# Mutations in an antibody Fv against a plant ACT-like domain

Target, a plant bHLH transcription factor ACT-like domain-containing protein from Pentapetalae: MASKLQKRMTLRRKLHVLKTLTNSKSEVKVEKVGEEFLVRVTCKKGQDVLVSILEAFEEMGLNVLQARVSCNYFLNIEAIVKAQDQGIDVREITQAVHKAIGKQDGEGTQIL

Starting Fv: VH: QVQLVQSGAEVKKPGSSVKVSCKASGYTSTYYPMHWVRQAPGQGLEWMGWINIEKGITQYNEKFKGRVTITADKSTSTAYMELSSLRSEDTAVYYCARFGNRESYWGQGTTVTVSS VL: DIQMTQSPSSLSASVGDRVTITCKASQNIYIYVAWYQQKPGKAPKSLISSASRLQSGVPSRFSGSGSGTDFTLTISSLQPEDFATYFCQQYFDSPTTFGQGTKVEIK

A model of the two together, with the target as the first chain:
């Protein structure tokens, strides 16, 4: 019974992500856990998108502690990162990841 | 292209204070703080503290126990380090630096000599 | 604070020798180590970041390796201009800390 409910909830989440991606949008979720950040990204595959996201982490002084990457129909990234200094928040990370994805899509919106 | 340019050498008497400046020029990320590191003659590198110029957030090495004050002028991209109650063991070269995952940048150093 | 223990404290080598300098962290710092070269009267110069990433303009005879707690800087064929003191630095956690330095003397 609990296994069937969890399977339905997982399927619902998968369908939501598919709808988001068919609208040419990425999904970026950033969560602060203690002194670390959990960064979850799902987006369309593209040349150098992963590299652009990793470069954004480097530019922000985020040390990647752990990462899971899958590259099937979508690019999926789940990373645990730690800021070298405590000045960075969830909003800044989210914006930088979106900007990194947008570079590959040709969206040149500059947000500071 | 990034450069960190520091103020000139200083000779000070014990008990006085010194204020060293560090001006950043060229493209620099706003996410990296400006660090201050000193090196006494023949000694290793000793971290003094940092400032995030944009947010004004600081952290200090407790060894200096409030003798160090780090400030910044955001409009000129300049950081300042003031060390008070100078002693002869404060004679050192004082560096500003930015430590990045890709590249680190160091100022040229400011020699501070404390003597009677 | 994370202590960085560097060894040896000094060494002498001939031009063309392979030189190895080690740095040990007091806790896991993953790959977040930098290496610097410092010549007398000069500011430190960046050689390596992220344990193994060679900095722009640094000769390929320099390399870095390691992860976790044990890190190595290698000079594959020592040149006369490599006479200097070398430092490791951890930037995994605040405050950043440095090794004591290794003085390399060329015979």
């Amino acid at each position: 019974m609990a296994s069937k409910l969890q399977k339905r909830m997982t399927l619902r989440r998968k369908l939501h992500v598919l709808k988001t991606l068919t609208n040419s949008k990425s999904e970026v979720k950033v969560e602060k856990v203690g002194e670390e950040f959990l960064v979850r990204v799902t987006c369309k595959k593209g040349q150098d998108v992963l590299v652009s996201i990793l470069e954004a982490f480097e530019e922000m002084g985020l040390n990647v502690l752990q990462a899971r990457v899958s590259c099937n129909y979508f690019l999926n990234i789940e990373a645990i990162v730690k800021a070298q200094d405590q000045g960075i928040d969830v909003r800044e990370i989210t914006q930088a990841v979106h900007k990194a994805i947008g570079k590959q899509d040709g969206e040149g919106t500059q947000i500071l | 292209q990034v450069q960190l340019v520091q103020s000139g050498a200083e000779v000070k008497k014990p008990g006085s204070s010194v204020k060293v400046s560090c001006k950043a020029s060229g493209y620099t990320s706003t996410y990296y703080p400006m660090h201050w590191v000193r090196q006494a003659p023949g000694q290793g590198l000793e971290w003094m503290g940092w400032i995030n110029i944009e947010k004004g957030i600081t952290q200090y090495n407790e060894k200096f126990k409030g003798r160090v004050t780090i400030t910044a002028d955001k409009s000129t991209s300049t950081a300042y380090m003031e060390l008070s109650s100078l002693r002869s063991e404060d004679t050192a070269v004082y560096y500003c630096a930015r430590f990045g995952n890709r590249e680190s940048y160091w100022g040229q150093g400011t020699t501070v000599t404390v003597s009677s | 604070d994370i202590q960085m223990t560097q060894s040896p404290s000094s060494l002498s080598a001939s031009v063309g020798d392979r030189v190895t300098i080690t740095c040990k962290a007091s806790q896991n710092i993953y790959i977040y180590v930098a290496w610097y070269q410092q010549k007398p009267g000069k500011a430190p110069k960046s050689l390596i970041s992220s344990a193994s990433r060679l900095q722009s303009g640094v000769p390929s005879r320099f390399s870095g390796s390691g992860s976790g707690t044990d890190f190595t800087l290698t000079i594959s064929s020592l040149q006369p201009e490599d006479f200097a003191t070398y430092f490791c630095q951890q930037y995994f956690d605040s405050p950043t800390t440095f090794g004591q330095g290794t003085k390399v003397e060329i015979k």

The site spans helical residues F57 to M60 and E92, strand residues L62 to L65 and K82, and loop residues G61 and Q84 to D89. Binder residues carry VH or VL, and unprefixed residues belong to the target. Numbering is sequential along each chain. All structures and outcomes are computed predictions, not measurements, and real binding may differ.

## VH Y32T, VH N101F, VL Y30T and VL D93P

VH Y32 hydrogen-bonds to the E58 and G61 backbones, VH N101 contacts E58 and Q84, VL Y30 rests on L65, and VL D93 pairs with K82. Against the starting design, this variant likely loses heavily on binding. The model cannot place it reliably, so no single mutation can be blamed.

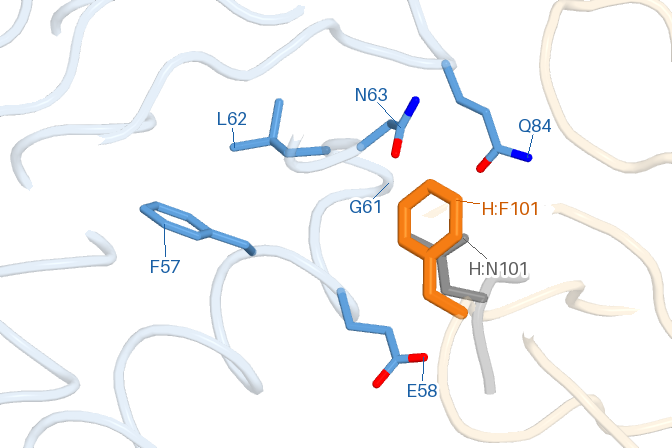
VH N101F near E58 and Q84, with the old side chain gray, the new one orange and target residues blue. Dashes in these pictures mark polar contacts in a single prediction; a bond that most other predictions lack is treated as absent in the text.

## VL F92Q

VL F92, in CDR-L3, lies against L65 and K82. The glutamine form is predicted to grip the target more tightly and becomes the current lead. Its amide hydrogen-bonds to N63, which apparently outweighs losing both the ring's contacts and the packing of VL D93 against K82.

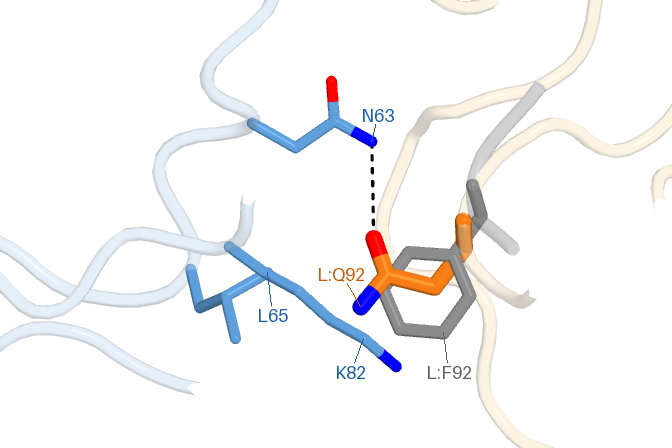
VL F92Q with N63, L65 and K82.

## VH T28I, VH P33A and VL Y91H

VH T28 has no lasting contact, VH P33 touches D85, and VL Y91 lies against Q84 while its backbone bonds to N63. In the modelled complex, this variant binds more favorably and becomes the current lead.

VL H91 keeps the tyrosine's contacts and adds a hydrogen bond to Q84. VH A33 still touches D85, and VH I28 stays free. New hydrogen bonds also join VH Y27 to E59 and VH H35 to D85, suggesting that CDR-H1 settles better against these carboxylates, though no mutation is isolated.

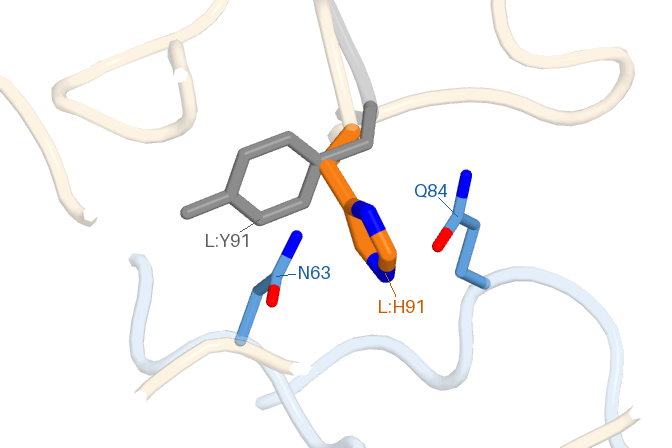
VL Y91H beside N63 and Q84.

## VH Y32E, VH N52D, VH N101Y and VL Y32H

VH Y32 contacts E58 through G61, VH N52 grazes Q86, VH N101 bonds to L62 and N63, and VL Y32 covers N63 and V64. With these mutations, the predicted complex is far weaker. No dependable pose emerges, but two added carboxylates may be repelled by this acidic site.

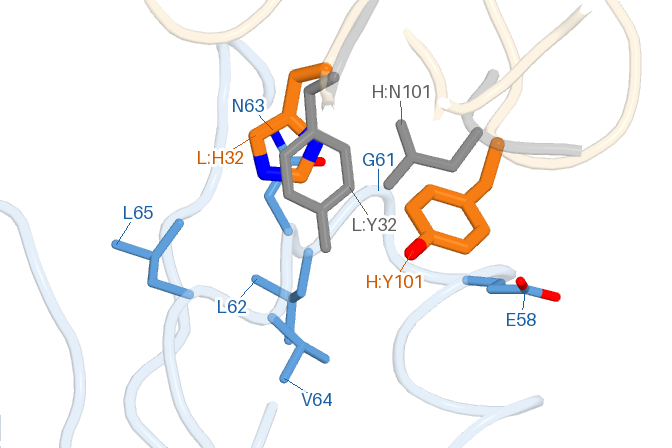
VH N101Y and VL Y32H, overlaid on the earlier pose near L62, N63 and V64.

## VH Y27K, VH S29R and VH N52D

VH Y27 and VH S29 both hydrogen-bond to E59, while VH N52 brushes Q86. The prediction here is that binding goes down. VH R29 only skims E59, and the other two new residues make no stable contact. Positive charge alone seems a poor substitute for well-placed hydrogen bonds.

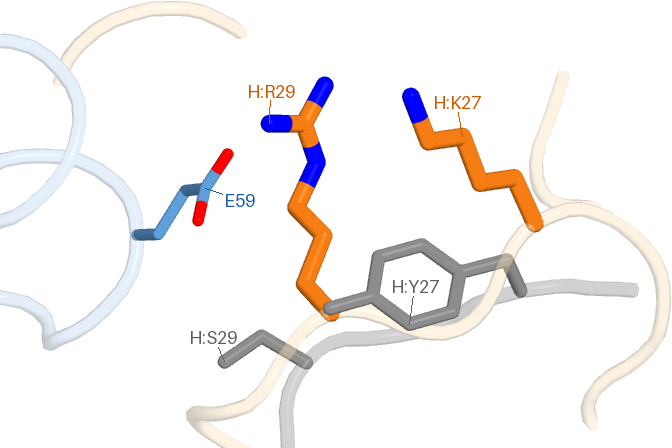
VH S29R and VH Y27K around E59.

## VH K55L

VH K55, in CDR-H2, bonds to the G87 backbone and forms a salt bridge with E92. Against the current lead, leucine likely loses on binding by a wide margin. It touches G87 but makes neither polar interaction, and VH Y27 stops packing against E59. This single mutation points to the lysine's charged tip as an anchor.

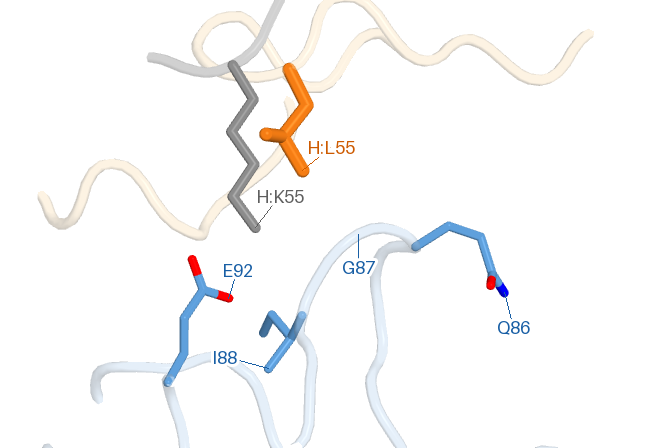
VH K55L with G87 and E92.

## VH A33P, VL H91Y, VL Q92F and VL D93N

VH A33 touches D85, VL H91 bonds to N63 and Q84, VL Q92 bonds to N63, and VL D93 pairs with K82. This form, with three starting residues restored, is expected to grip far less tightly. Side-chain hydrogen bonds from VL H91, VL Q92 and VH H35 disappear, and VL N93 offers K82 a neutral hydrogen bond in place of the salt bridge. These polar losses probably add up.

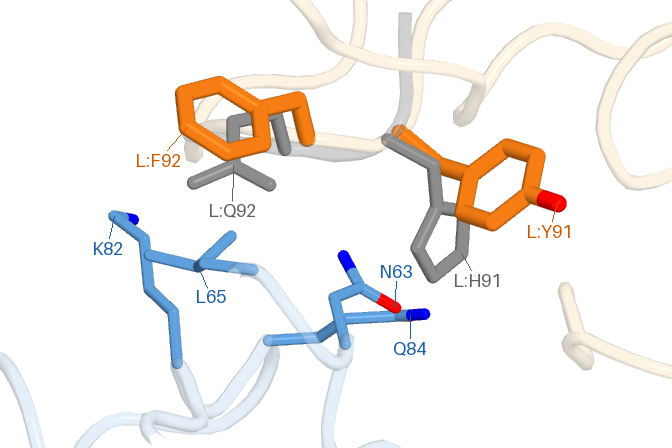
VL Q92F and VL H91Y among N63, L65, K82 and Q84.

## VH S29R, VH Y31V, VH A33Y and VL Y32T

VH S29 bonds to E59, VH Y31 covers M60, I88 and E92, VH A33 meets D85, and VL Y32 holds N63 and V64. In the model, this variant binds far less favorably than the current lead.

The pose shifts: VH R29 pairs with E55 but nears the like-charged K103, VH Y33 meets G61 and Q84, VL T32 touches L65, and VH V31 disengages. Removing two interface rings while enlarging a small residue plausibly spoils the fit.

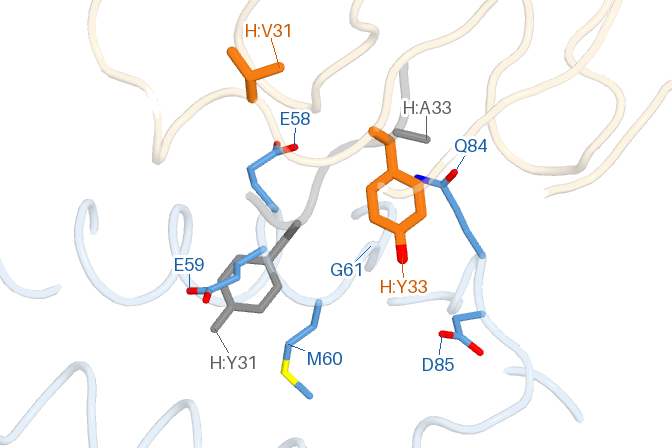
VH A33Y and VH Y31V near M60, G61 and Q84, with the old binder overlaid on the new pose.

## VH Y32L, VH A33P, VL H91Y and VL Q92F

VH Y32 lies along E58 to G61, VH A33 touches D85, and the VL H91 and VL Q92 side chains bond to Q84 and N63, respectively. Once these mutations are introduced, the computed complex is weaker. VH L32 makes only glancing contacts, both VL side-chain bonds vanish, and VH H35 releases D85. Renewed packing by VL F92 against L65 and K82 apparently does not compensate.

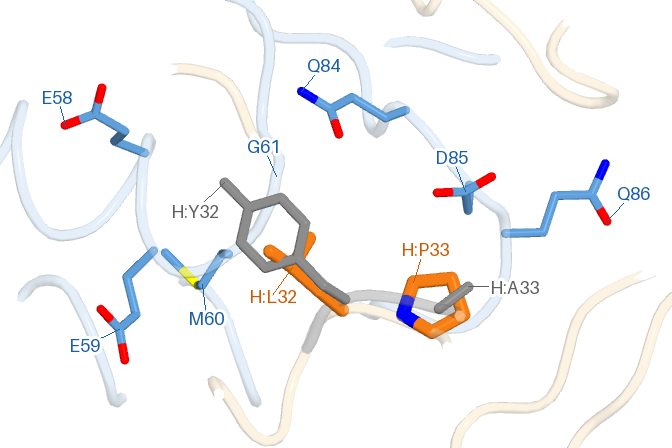
VH Y32L and VH A33P near E59, G61 and D85.

## VH T30K, VH Y32M, VH N101I and VH E103V

VH T30 and VH E103 lack lasting contacts, VH Y32 lies along E58 to G61, and VH N101 bonds to N63 and the L62 backbone. Predicted binding goes up, and this variant becomes the current lead.

VH I101, in CDR-H3, nestles among E58, G61, L62 and Q84, while the other three new residues make no stable contact. VL H91 now bonds to D85 and, through its backbone, to Q84. Isoleucine's compact, branched shape may fit well, and the more positive net charge may suit the acidic site, but these effects are not separated.

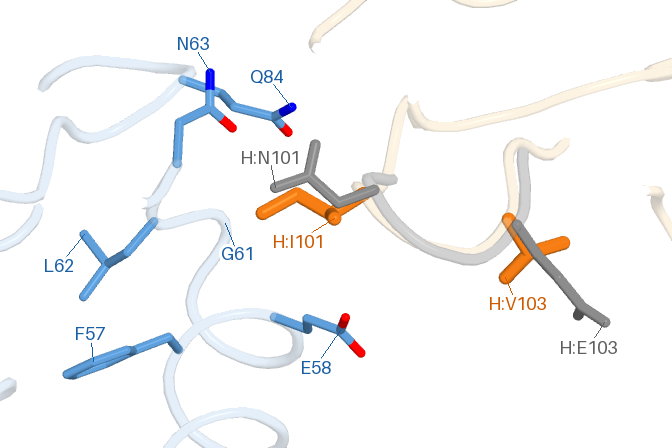
VH N101I and VH E103V, shown with E58, G61, L62 and Q84.

## VH K55Q, VL Y30K and VL H91Y

VH K55 now engages G87, D89 and E92, VL Y30 rests on L65, and VL H91 bonds to N63, Q84 and D85. Against the current lead, this variant likely loses badly on binding. The Fv shifts, with VH Q55 bonding to E92, VL K30 pairing with E36, and VL Y91 contacting N63 and Q84. These contacts seem unable to replace two salt bridges and the histidine's bond to D85.

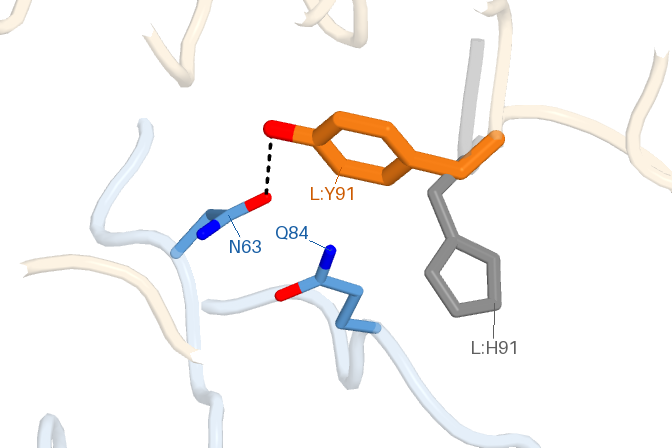
VL Y91 from the H91Y mutation beside N63 and Q84, with the old binder overlaid on the new pose.

## VH Y31R, VH A33S, VH K55E and VH I101L

VH Y31 covers E59, M60 and I88, VH A33 touches D85, VH K55 pairs with D89 and E92, and VH I101 sits between E58 and Q84. This form is predicted to grip far less tightly. Its placement is uncertain, so contacts cannot explain the result, although charge reversal beside D89 and E92 is a plausible cause.

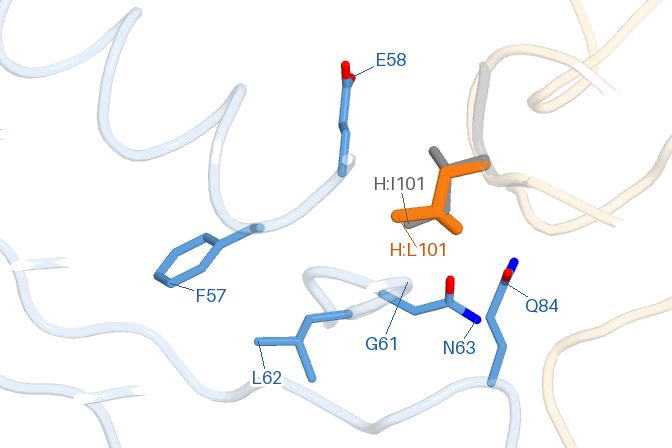
VH I101L, overlaid on the earlier pose near E58, L62 and Q84.

## VH S29D, VH K55Y, VH R102K and VL D93L

VH S29 bonds to the E59 backbone, while salt bridges link VH K55 to D89 and E92, VH R102 to E58, and VL D93 to K82. The modelled variant binds less favorably than the current lead. All those bridges go, although VH Y55 bonds to E92 and VH K102 still touches E58. VH D29 and VL L93 make only faint contact, and VH Y27 releases E59. Poorer charge pairing is a likely reason.

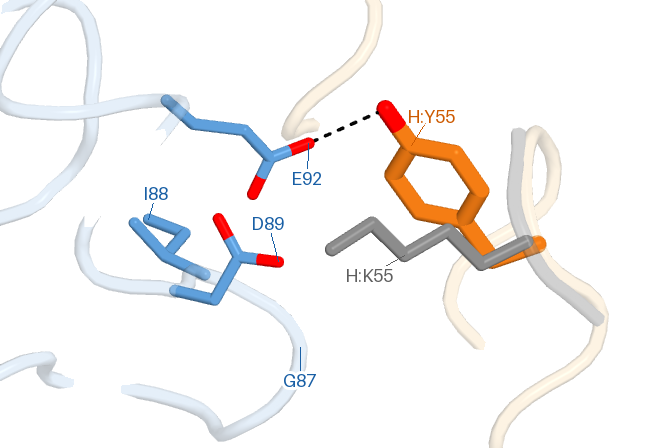
VH K55Y with G87, D89 and E92.

## VH Y31S

VH Y31, in CDR-H1, lies across E59, M60 and I88. With serine introduced, the predicted complex is weaker. Serine bonds to the E59 backbone and VH A33 gains a backbone bond to D85, but VL H91 loses its bonds to Q84 and D85. The ring's cover of nonpolar M60 and I88 appears to be worth more than a small polar replacement.

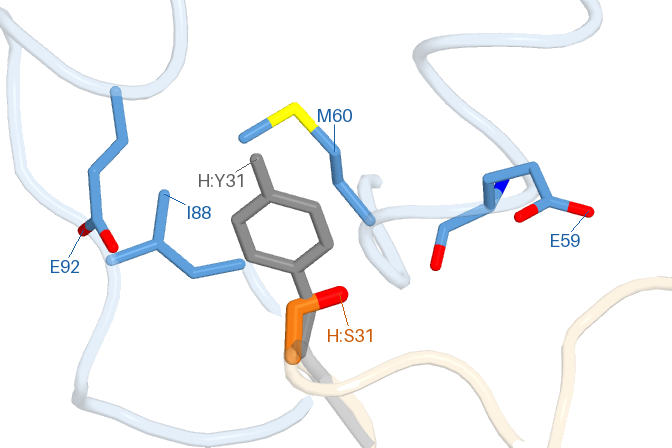
VH Y31S with E59, M60 and I88.

## VH A33P, VL H91Y and VL Q92F

VH A33 touches D85, VL H91 engages N63, Q84 and D85, and VL Q92 bonds to N63. For these three reversions, predicted binding is sharply down. VH P33 scarcely reaches D85, VL Y91 keeps only its backbone bond to N63, and VL F92 returns to L65 and K82. VH H35 also releases D85, and VL R53 releases E58. The replaced residues probably support a shared polar network.

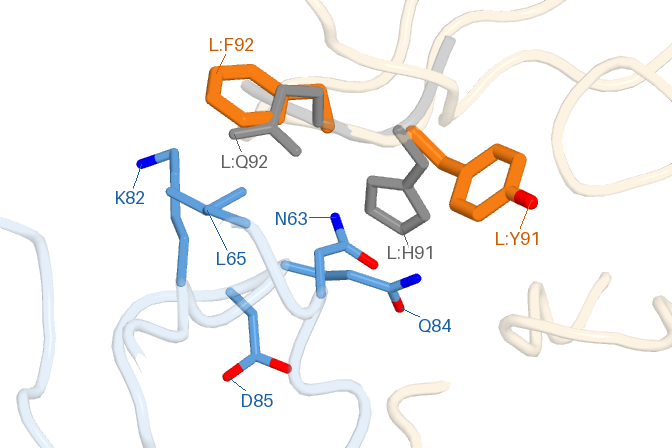
VL Q92F and VL H91Y with N63, L65, K82, Q84 and D85.

## VH Y27K, VH Y31V and VH N52D

VH Y27 bonds to E59, VH Y31 covers E59, M60 and I88, and VH N52 grazes G87. Against the current lead, this variant likely suffers a large loss in binding. No reliable pose is found, though removing two rings from the E59 region may contribute.

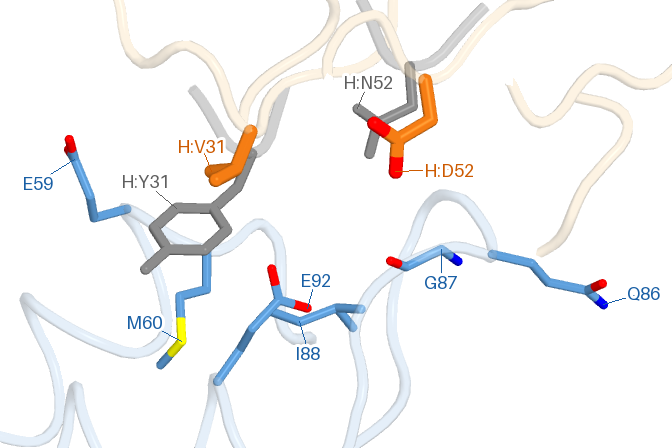
VH Y31V and VH N52D, overlaid on the earlier pose near M60, G87 and I88.

## The final design and what the predictions favor

The best design carries VH T28I, VH T30K, VH Y32M, VH P33A, VH N101I, VH E103V, VL Y91H and VL F92Q, and is predicted to bind far better than the start.

Final Fv: VH: QVQLVQSGAEVKKPGSSVKVSCKASGYISKYMAMHWVRQAPGQGLEWMGWINIEKGITQYNEKFKGRVTITADKSTSTAYMELSSLRSEDTAVYYCARFGIRVSYWGQGTTVTVSS VL: DIQMTQSPSSLSASVGDRVTITCKASQNIYIYVAWYQQKPGKAPKSLISSASRLQSGVPSRFSGSGSGTDFTLTISSLQPEDFATYFCQQHQDSPTTFGQGTKVEIK

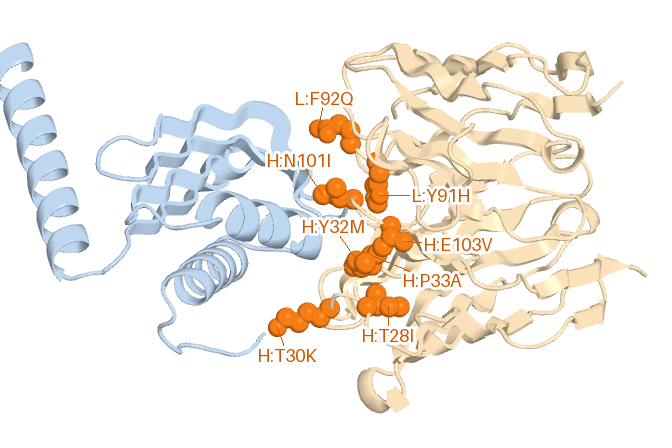
The final complex, with the target pale blue, the binder pale orange and mutated side chains as orange spheres.

Single mutations give the clearest guidance. The predictions favor a positive VH K55 facing D89 and E92, an aromatic VH Y31 over M60 and I88, and a polar VL Q92 bonding to N63.

With less certainty, grouped mutations favor a small VH A33 and a hydrogen-bonding VL H91 at Q84 and D85, a branched VH I101 near L62, and the donors VH Y27 and VH S29 at E59. They also support keeping VL Y30 and VL Y32 along the target strand, VH R102 against E58, and VL D93 against K82.

The predictions argue against removing salt bridges, shrinking VH Y31, adding carboxylates near the acidic surface, or trading fitted hydrogen bonds for positive charge alone.